# Minibinder designs on a hemerythrin-like domain

## The target surface

The target is a hemerythrin-like domain-containing protein from an unclassified Acidobacteriota, and the sequence used may be one domain of it. The binder is a 72-residue minibinder. It covers a patch made of two stretches of helix and the loops beside them.

Target sequence: MKATEKEGLARKVICDHDCLLENLRSLDHSLENIFYYGEVCSDMRGFGNLRQRCEELRQVLLKHIPEGEQMFAEVPQGRTACRLLPELVEDHRVMLRALEQSLKSLEALQNGQLIPEDLFSLQEQVRNFSARLQTHIRVVNQQVLPEIEAT

Starting design: MTLREKWSEVYRLAYRAGKEAGDDPEKLRRVIEAKKRNGDIYRAAELGELTDEERDAAFDALKATVLEILNS

A model of the two together, with the target as the first chain:
Amino acid sequence: MKATEKEGLARKVICDHDCLLENLRSLDHSLENIFYYGEVCSDMRGFGNLRQRCEELRQVLLKHIPEGEQMFAEVPQGRTACRLLPELVEDHRVMLRALEQSLKSLEALQNGQLIPEDLFSLQEQVRNFSARLQTHIRVVNQQVLPEIEAT
Amino acid sequence: MTLREKWSEVYRLAYRAGKEAGDDPEKLRRVIEAKKRNGDIYRAAELGELTDEERDAAFDALKATVLEILNS
Repeated sequence: MKATEKEGLARKVICDHDCLLENLRSLDHSLENIFYYGEVCSDMRGFGNLRQRCEELRQVLLKHIPEGEQMFAEVPQGRTACRLLPELVEDHRVMLRALEQSLKSLEALQNGQLIPEDLFSLQEQVRNFSARLQTHIRVVNQQVLPEIEAT
Repeated sequence: MTLREKWSEVYRLAYRAGKEAGDDPEKLRRVIEAKKRNGDIYRAAELGELTDEERDAAFDALKATVLEILNS
């Protein structure tokens, strides 16, 4: 891949990361609102909004992953960043599975009485996903992108 | 009891109080306030703004308030 093409791909990945982080802030806010207000009995605002945020984030992530993995393939062999790439690719799979599991959990909750254990389980799922995504972006931005830009 | 267990006790009672309130606007208002207070205590405890004793006392007082709503 030519240097200008690598630079363009790297800029697109940075832009995608900004979009992912913005969607993640919206997701965290939606979860916080449900948890602090406990609006489970009549909650089309809270659970509907959380489901929407999860689905939107899933769609952004699905678009991002092929571009991110294309960029990972451009890291020169022998660079320190190469050791990180298998874990970063695995992060993509783990994050998609986590969003899909959260969406399934939200569907299941529609069919039964909501209990506190289900809310805490959903909170843990979302918080673990959030921490993984933020760490993933930080590692890519700080340790992978410079290896691409430096060429 | 853990932070989650304390929050959950109040949550279960507030959920029941909301269902039993039906369309009584005063009971519904009190239930909504209790749910918000439950979340406020939980958040303050998560942020380290309350000792375990302070949080447990706050949850216990709120539990008593919700029981009053249920029995009214």

On the target, one stretch carries the aromatics F35, Y36 and Y37 and runs into a loop with G38, V40, C41 and S42. The other begins with Q113 and L114 in a loop and continues through P116, E117, L119, F120, Q123, E124 and R127. The patch is therefore greasy and aromatic in the middle, with acidic residues and one arginine around it.

Structures and binding outcomes on this page were all computed; none was measured in an experiment. The starting design had no reliable modelled placement on the target, so its contacts could not be read.

## Helix 1 of the binder

R4Y/Y11L changed two positions on the binder's first helix, and the pair was predicted to bind more weakly than the starting design. Neither version had a trustworthy placement, so the contacts can't explain the drop. The starting design remained the working design.

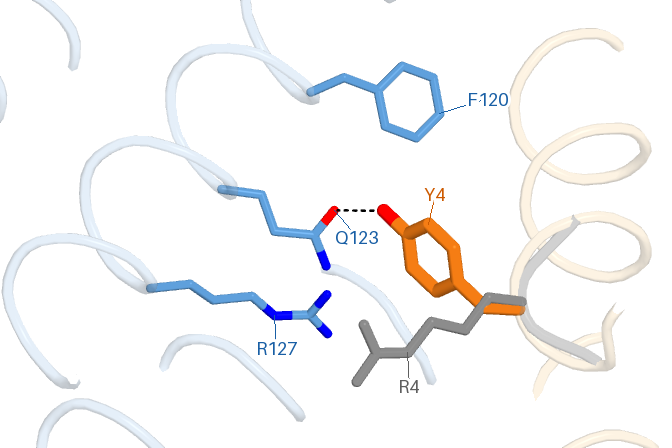
Close-up of R4Y, with the old binder laid onto the new pose: old side chain gray, new one orange, and target residues F120, Q123 and R127 blue. Throughout, dashed lines are the polar contacts of just the one model drawn; the discussion ignores those that don't recur across predictions.

Y11F/Y15K, also on helix 1, was predicted to bind more tightly than the starting design and became the working design. A placement could now be read. Binder F11 lay against the target's E39, P116 and L119, and the K15 side chain hydrogen-bonded to the backbone of L114. Phenylalanine, lacking tyrosine's hydroxyl, probably suits the greasy P116 and L119, but the two mutations were not separated.

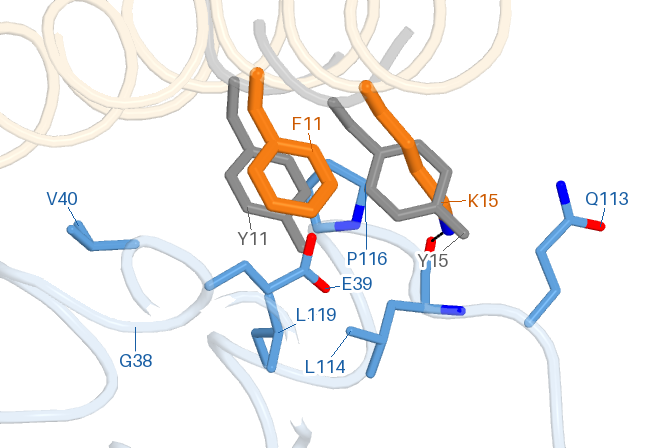
Close-up of Y11F and Y15K beside target residues E39, L114, P116 and L119.

S8Q, a single mutation on helix 1, was strongly disfavored by the calculation, and the working design kept its serine. S8 had rested against the target's P116; with glutamine, no dependable placement emerged. The likely problem is size, since a longer polar side chain has to fit where a small one sat against proline.

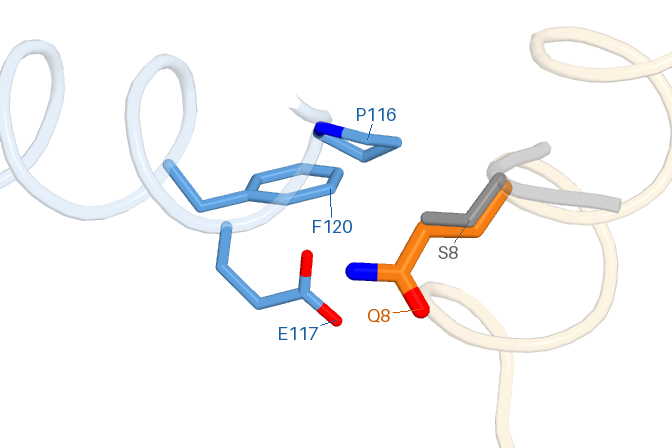
Close-up of S8Q beside target residues P116, E117 and F120.

R12H/K15R/G39D combined two helix 1 mutations with one on helix 2. Computed binding went down, and the set was dropped. In the working design, R12 packed on the target's P116 and formed a salt bridge with E117, K15 held the backbone of L114, and G39 made slight contact with F35 and Y36. The variant's own contacts were unclear. Histidine, shorter and often uncharged, is probably a poorer partner for E117, though any of the three mutations could have done the harm.

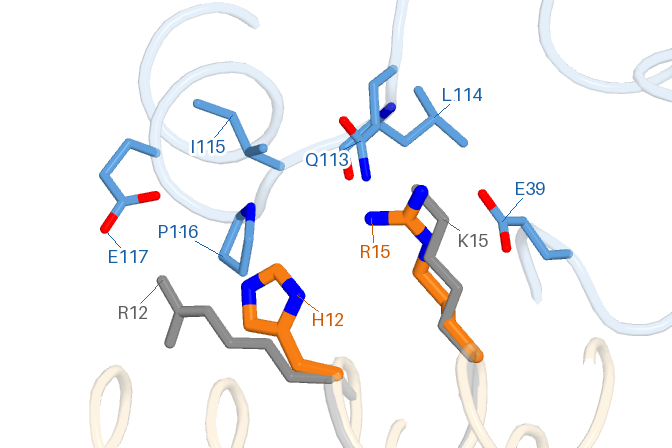
Close-up of R12H and K15R, with the variant laid onto the earlier design's pose, near target residues L114, P116 and E117.

R4Y was tested again, this time alone and on the working design. The modelled interaction became far weaker, so R4 stayed. That arginine had packed on the target's F120 while pairing with E124 in a salt bridge. Tyrosine could still offer a ring to F120 but has no positive charge for E124, which may be why it fell short.

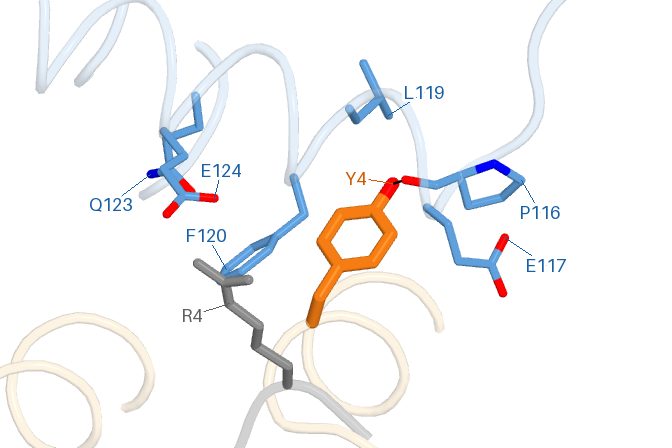
Close-up of R4Y beside target residues F120, Q123 and E124.

## Both helices on the aromatic patch

R4N/K36R/R43Y was predicted to bind more weakly than the working design, which was left unchanged. Besides R4 on F120 and E124, the mutations replaced two helix 2 residues, K36 packed on the target's Y37 and R43 packed on Y36. No clear placement replaced these contacts. Asparagine is short and neutral, so it probably serves E124 poorly, but the shares of the three can't be told apart.

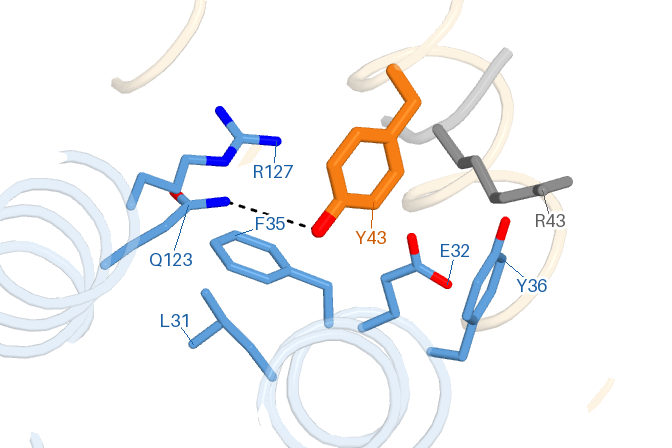
Close-up of R43Y beside target residues F35, Y36 and R127.

R4D/D40N was heavily disfavored by the calculation and went no further. R4 had faced the target's E124, and D40 on helix 2 had hydrogen-bonded to Y37. Aspartate at position 4 would set a negative charge near an acidic residue, a plausible source of repulsion. Whether D40N added to the loss is unknown.

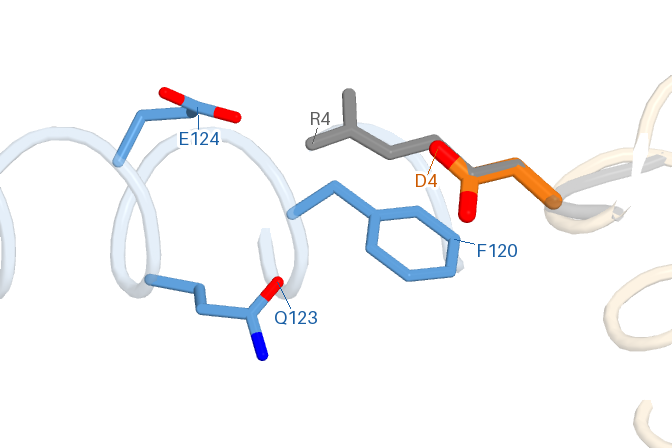
Close-up of R4D, with the variant laid onto the earlier design's pose, near target residues F120, Q123 and E124.

R4Q/G39A/R43H brought computed binding down, and the working design stood. Its R4 contacts with F120 and E124, its light G39 contact with F35 and Y36, and its R43 packing on Y36 had no readable counterparts in the variant. Glutamine keeps some length and polarity but not the charge that E124 can pair with. That may account for part of the loss.

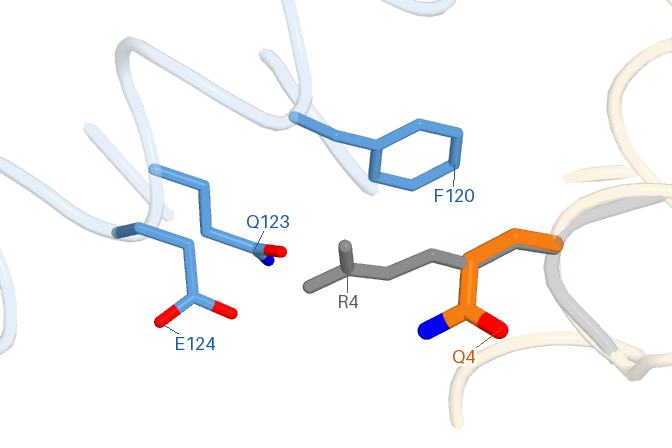
Close-up of R4Q, with the variant laid onto the earlier design's pose, near target residues F120, Q123 and E124.

S8I/F11Y was predicted to bind more weakly, so S8 and F11 were kept. S8 sat on the target's P116, and F11 on E39, P116 and L119. Isoleucine is bulkier than serine, and tyrosine puts a polar hydroxyl back onto the ring. Either could disturb this close, mostly nonpolar contact, and the pair doesn't show which did.

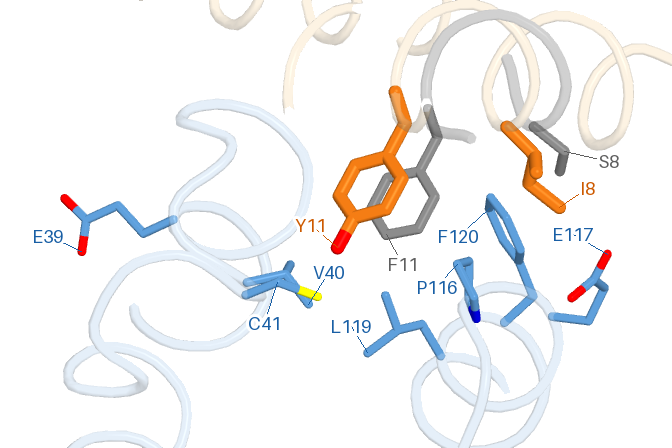
Close-up of S8I and F11Y beside target residues E39, P116 and L119.

F11M/I32T/K35P made the modelled interaction much weaker and was set aside. F11 had its contacts with E39, P116 and L119; on helix 2, I32 packed on the target's V40, and K35 formed a salt bridge with E39. Proline tends to break helices and carries no charge, so K35P is a reasonable suspect, though not a proven one.

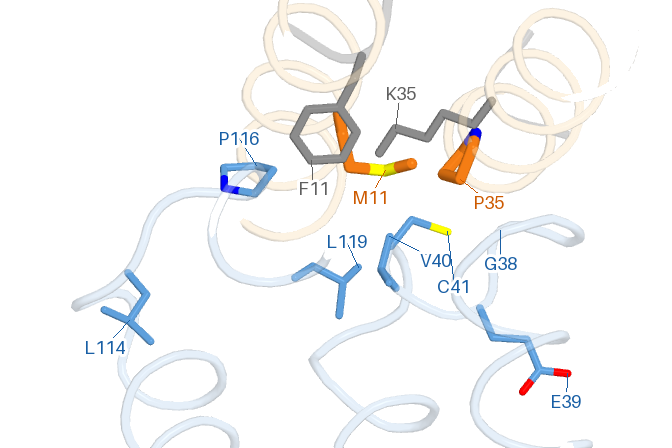
Close-up of F11M and K35P beside target residues E39, V40, P116 and L119.

F11L/K36G/R43L was predicted to bind far more weakly than the working design, which did not change. The mutations removed the aromatic ring facing P116 and L119, the lysine on Y37 and the arginine on Y36. Glycine has no side chain to cover Y37 and tends to loosen helices, which may have contributed. The three effects remain tangled.

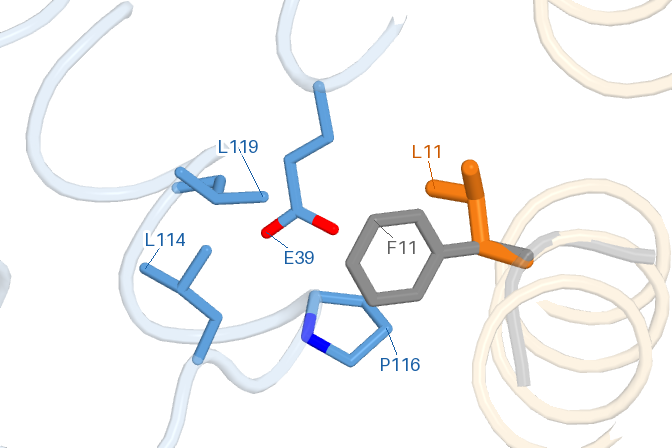
Close-up of F11L, with the variant laid onto the earlier design's pose, near target residues E39, L114, P116 and L119.

R4Q/K15A sent computed binding sharply down, and neither mutation was retained. R4 had its salt bridge with the target's E124, and K15 its hydrogen bond to the backbone of L114. Alanine can't make a side-chain hydrogen bond, and glutamine can't make a salt bridge, so both ends of helix 1's contact surface probably lost polar anchoring.

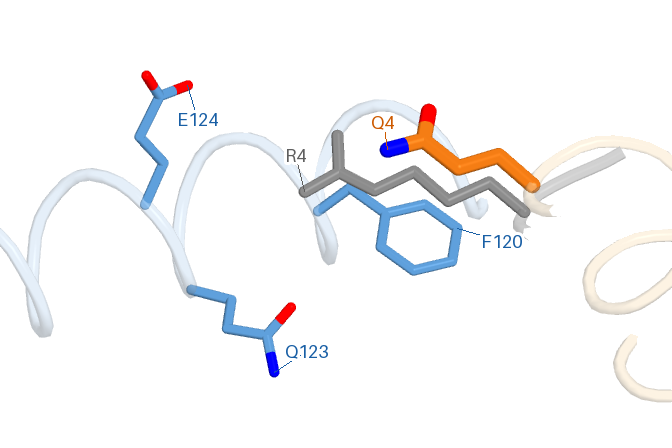
Close-up of R4Q beside target residues F120, Q123 and E124.

K15D/R43E, one mutation on each helix, was strongly disfavored by the calculation, leaving K15 and R43 in place. K15 had bonded to the L114 backbone and R43 had packed on Y36. Both mutations swap a positive charge for a negative one, which probably suits a patch containing E39, E117 and E124 badly. The split between them is unknown.

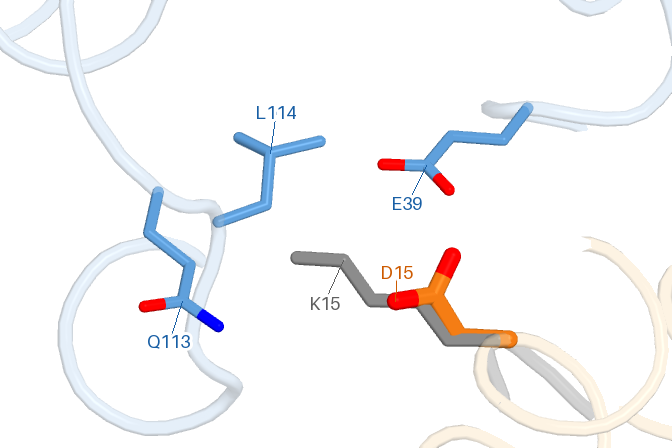
Close-up of K15D, with the variant laid onto the earlier design's pose, near target residues E39, Q113 and L114.

R4E was tried alone, and its predicted binding was far weaker than that of the working design, so the arginine remained. Contacts with F120 and E124 gave way to no dependable placement. Glutamate has fair length but the wrong charge, and repulsion from the target's E124 is the simplest explanation.

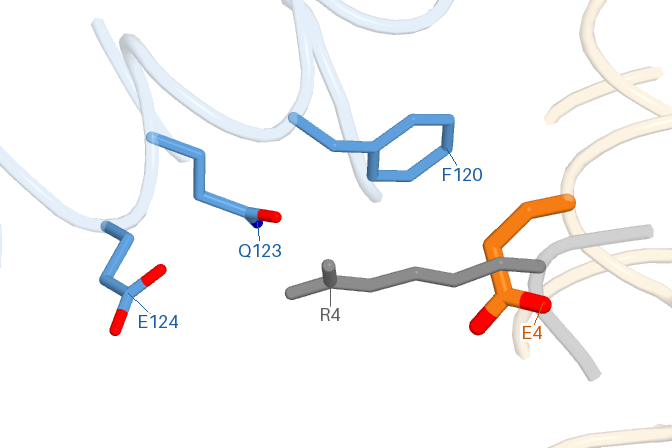
Close-up of R4E beside target residues F120, Q123 and E124.

## Helix 2 and the end of helix 1

I32R, a single mutation on helix 2, was predicted to bind more tightly and was carried forward in the new working design. The contacts don't explain the gain. I32 had packed on the target's V40, whereas R32 held no steady contact, and K36 no longer packed on Y37.

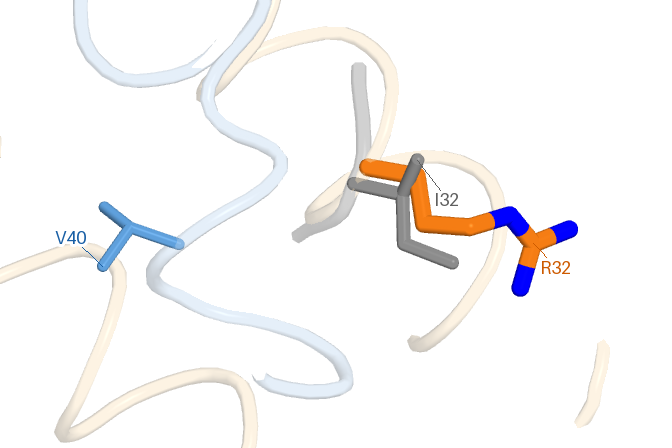
Close-up of I32R beside target residue V40.

E46M, farther along helix 2, caused a large fall in computed binding and was not kept. E46 had hydrogen-bonded to the target's Y36 and formed a salt bridge with R127. Methionine can pack but has no charge to offer R127, which probably explains much of the loss.

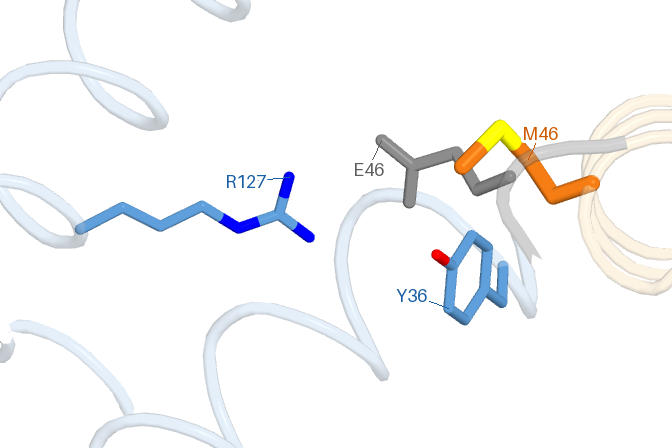
Close-up of E46M beside target residues Y36 and R127.

G18S/K35Q, with one mutation near the end of helix 1 and one on helix 2, was predicted to bind more weakly than the I32R design, which stayed in place. The placement was readable. S18 gained a hydrogen bond to the backbone of V40, Q35 shifted from C41 to G38 and V40, and K15 packed on L114. However, the binder's Y42 lost its hydrogen bond to the target's Q123, which may have outweighed the gains.

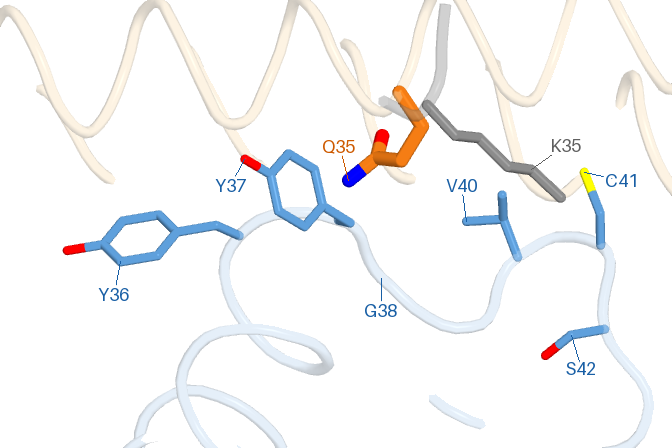
Close-up of K35Q beside target residues Y37, G38, V40 and C41.

Y42W/R43D, a neighboring pair on helix 2, was disfavored by a wide margin, and the working design kept both residues. Y42 had packed on the target's Y36 and F120 and bonded to Q123; R43 had packed on Y36 and bonded to Y37. Tryptophan is bulkier, and aspartate is shorter and opposite in charge. Either could upset these contacts.

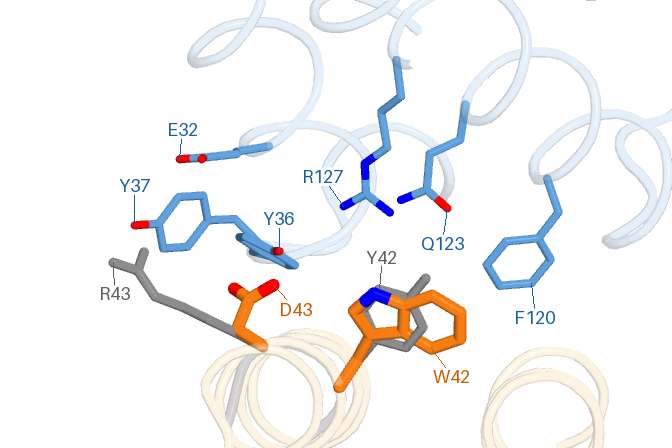
Close-up of Y42W and R43D, with the variant laid onto the earlier design's pose, near target residues Y36, Y37, F120 and Q123.

G18S/K35Q/K36L was predicted to bind far more tightly than the I32R design and replaced it. Only K36L separates this set from the weaker G18S/K35Q pair, so leucine made the difference in that setting. Its own contact with Y37 and G38 was slight. Q35 stayed on C41, S18 touched nothing steadily, and R32 gained a hydrogen bond to the backbone of G38. Leucine's nonpolar side chain may suit the edge of Y37, but the contacts only partly explain so large a gain.

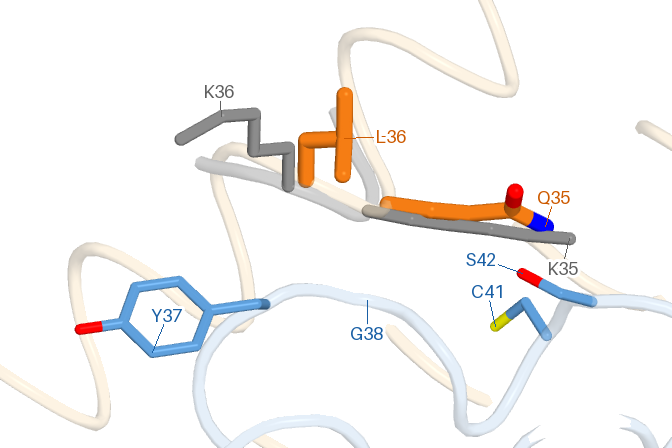
Close-up of K35Q and K36L beside target residues Y37, G38, C41 and S42.

## The best design

The last working design was the best overall. It carried Y11F, Y15K, G18S, I32R, K35Q and K36L, and was predicted to bind far more tightly than the starting design, with a confident modelled interface.

Final design: MTLREKWSEVFRLAKRASKEAGDDPEKLRRVREAQLRNGDIYRAAELGELTDEERDAAFDALKATVLEILNS

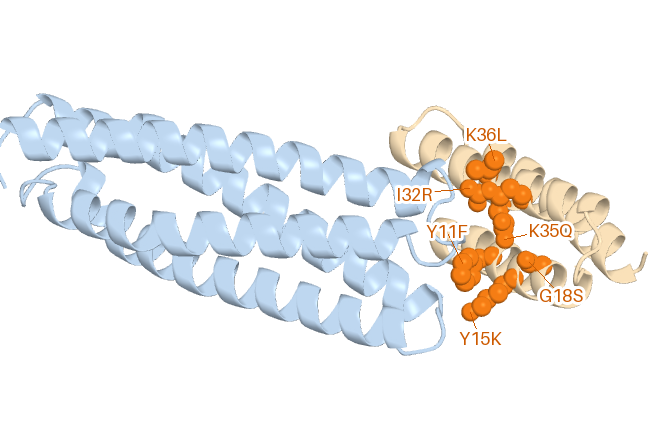
The whole final complex, with the target pale blue, the binder pale orange, and the side chains that differ from the start shown as orange spheres.

## What this target wants from a binder

The predictions favor a long, positively charged side chain at binder position 4, over the target's F120 and near E124. Tyrosine and glutamate each failed there alone, while asparagine, aspartate and glutamine failed in combinations. In the final model R4 still packs on F120, but the salt bridge is no longer listed.

Position 8 favors a small residue against P116. Position 11 favors phenylalanine, which in the final model reaches V40, C41, L114, P116 and L119; its replacements were only tested alongside other mutations. R12, facing E117, and K15, bonding to the L114 backbone, also look worth keeping, on similarly mixed evidence.

On helix 2, arginine at 32 was favored alone, and in the final model it bonds to the G38 backbone and S42. Leucine at 36 helped once S18 and Q35 were present. Y42 and R43 cover Y36, Y37 and F120, and no replacement tried at either did well, though all came in combinations. E46 should stay acidic for R127, since methionine alone was costly.

The predictions advise against negative charge at position 4, bulk at position 8 and the loss of charge at position 46. Proline at 35 and glycine at 36 are also best avoided, with less certainty.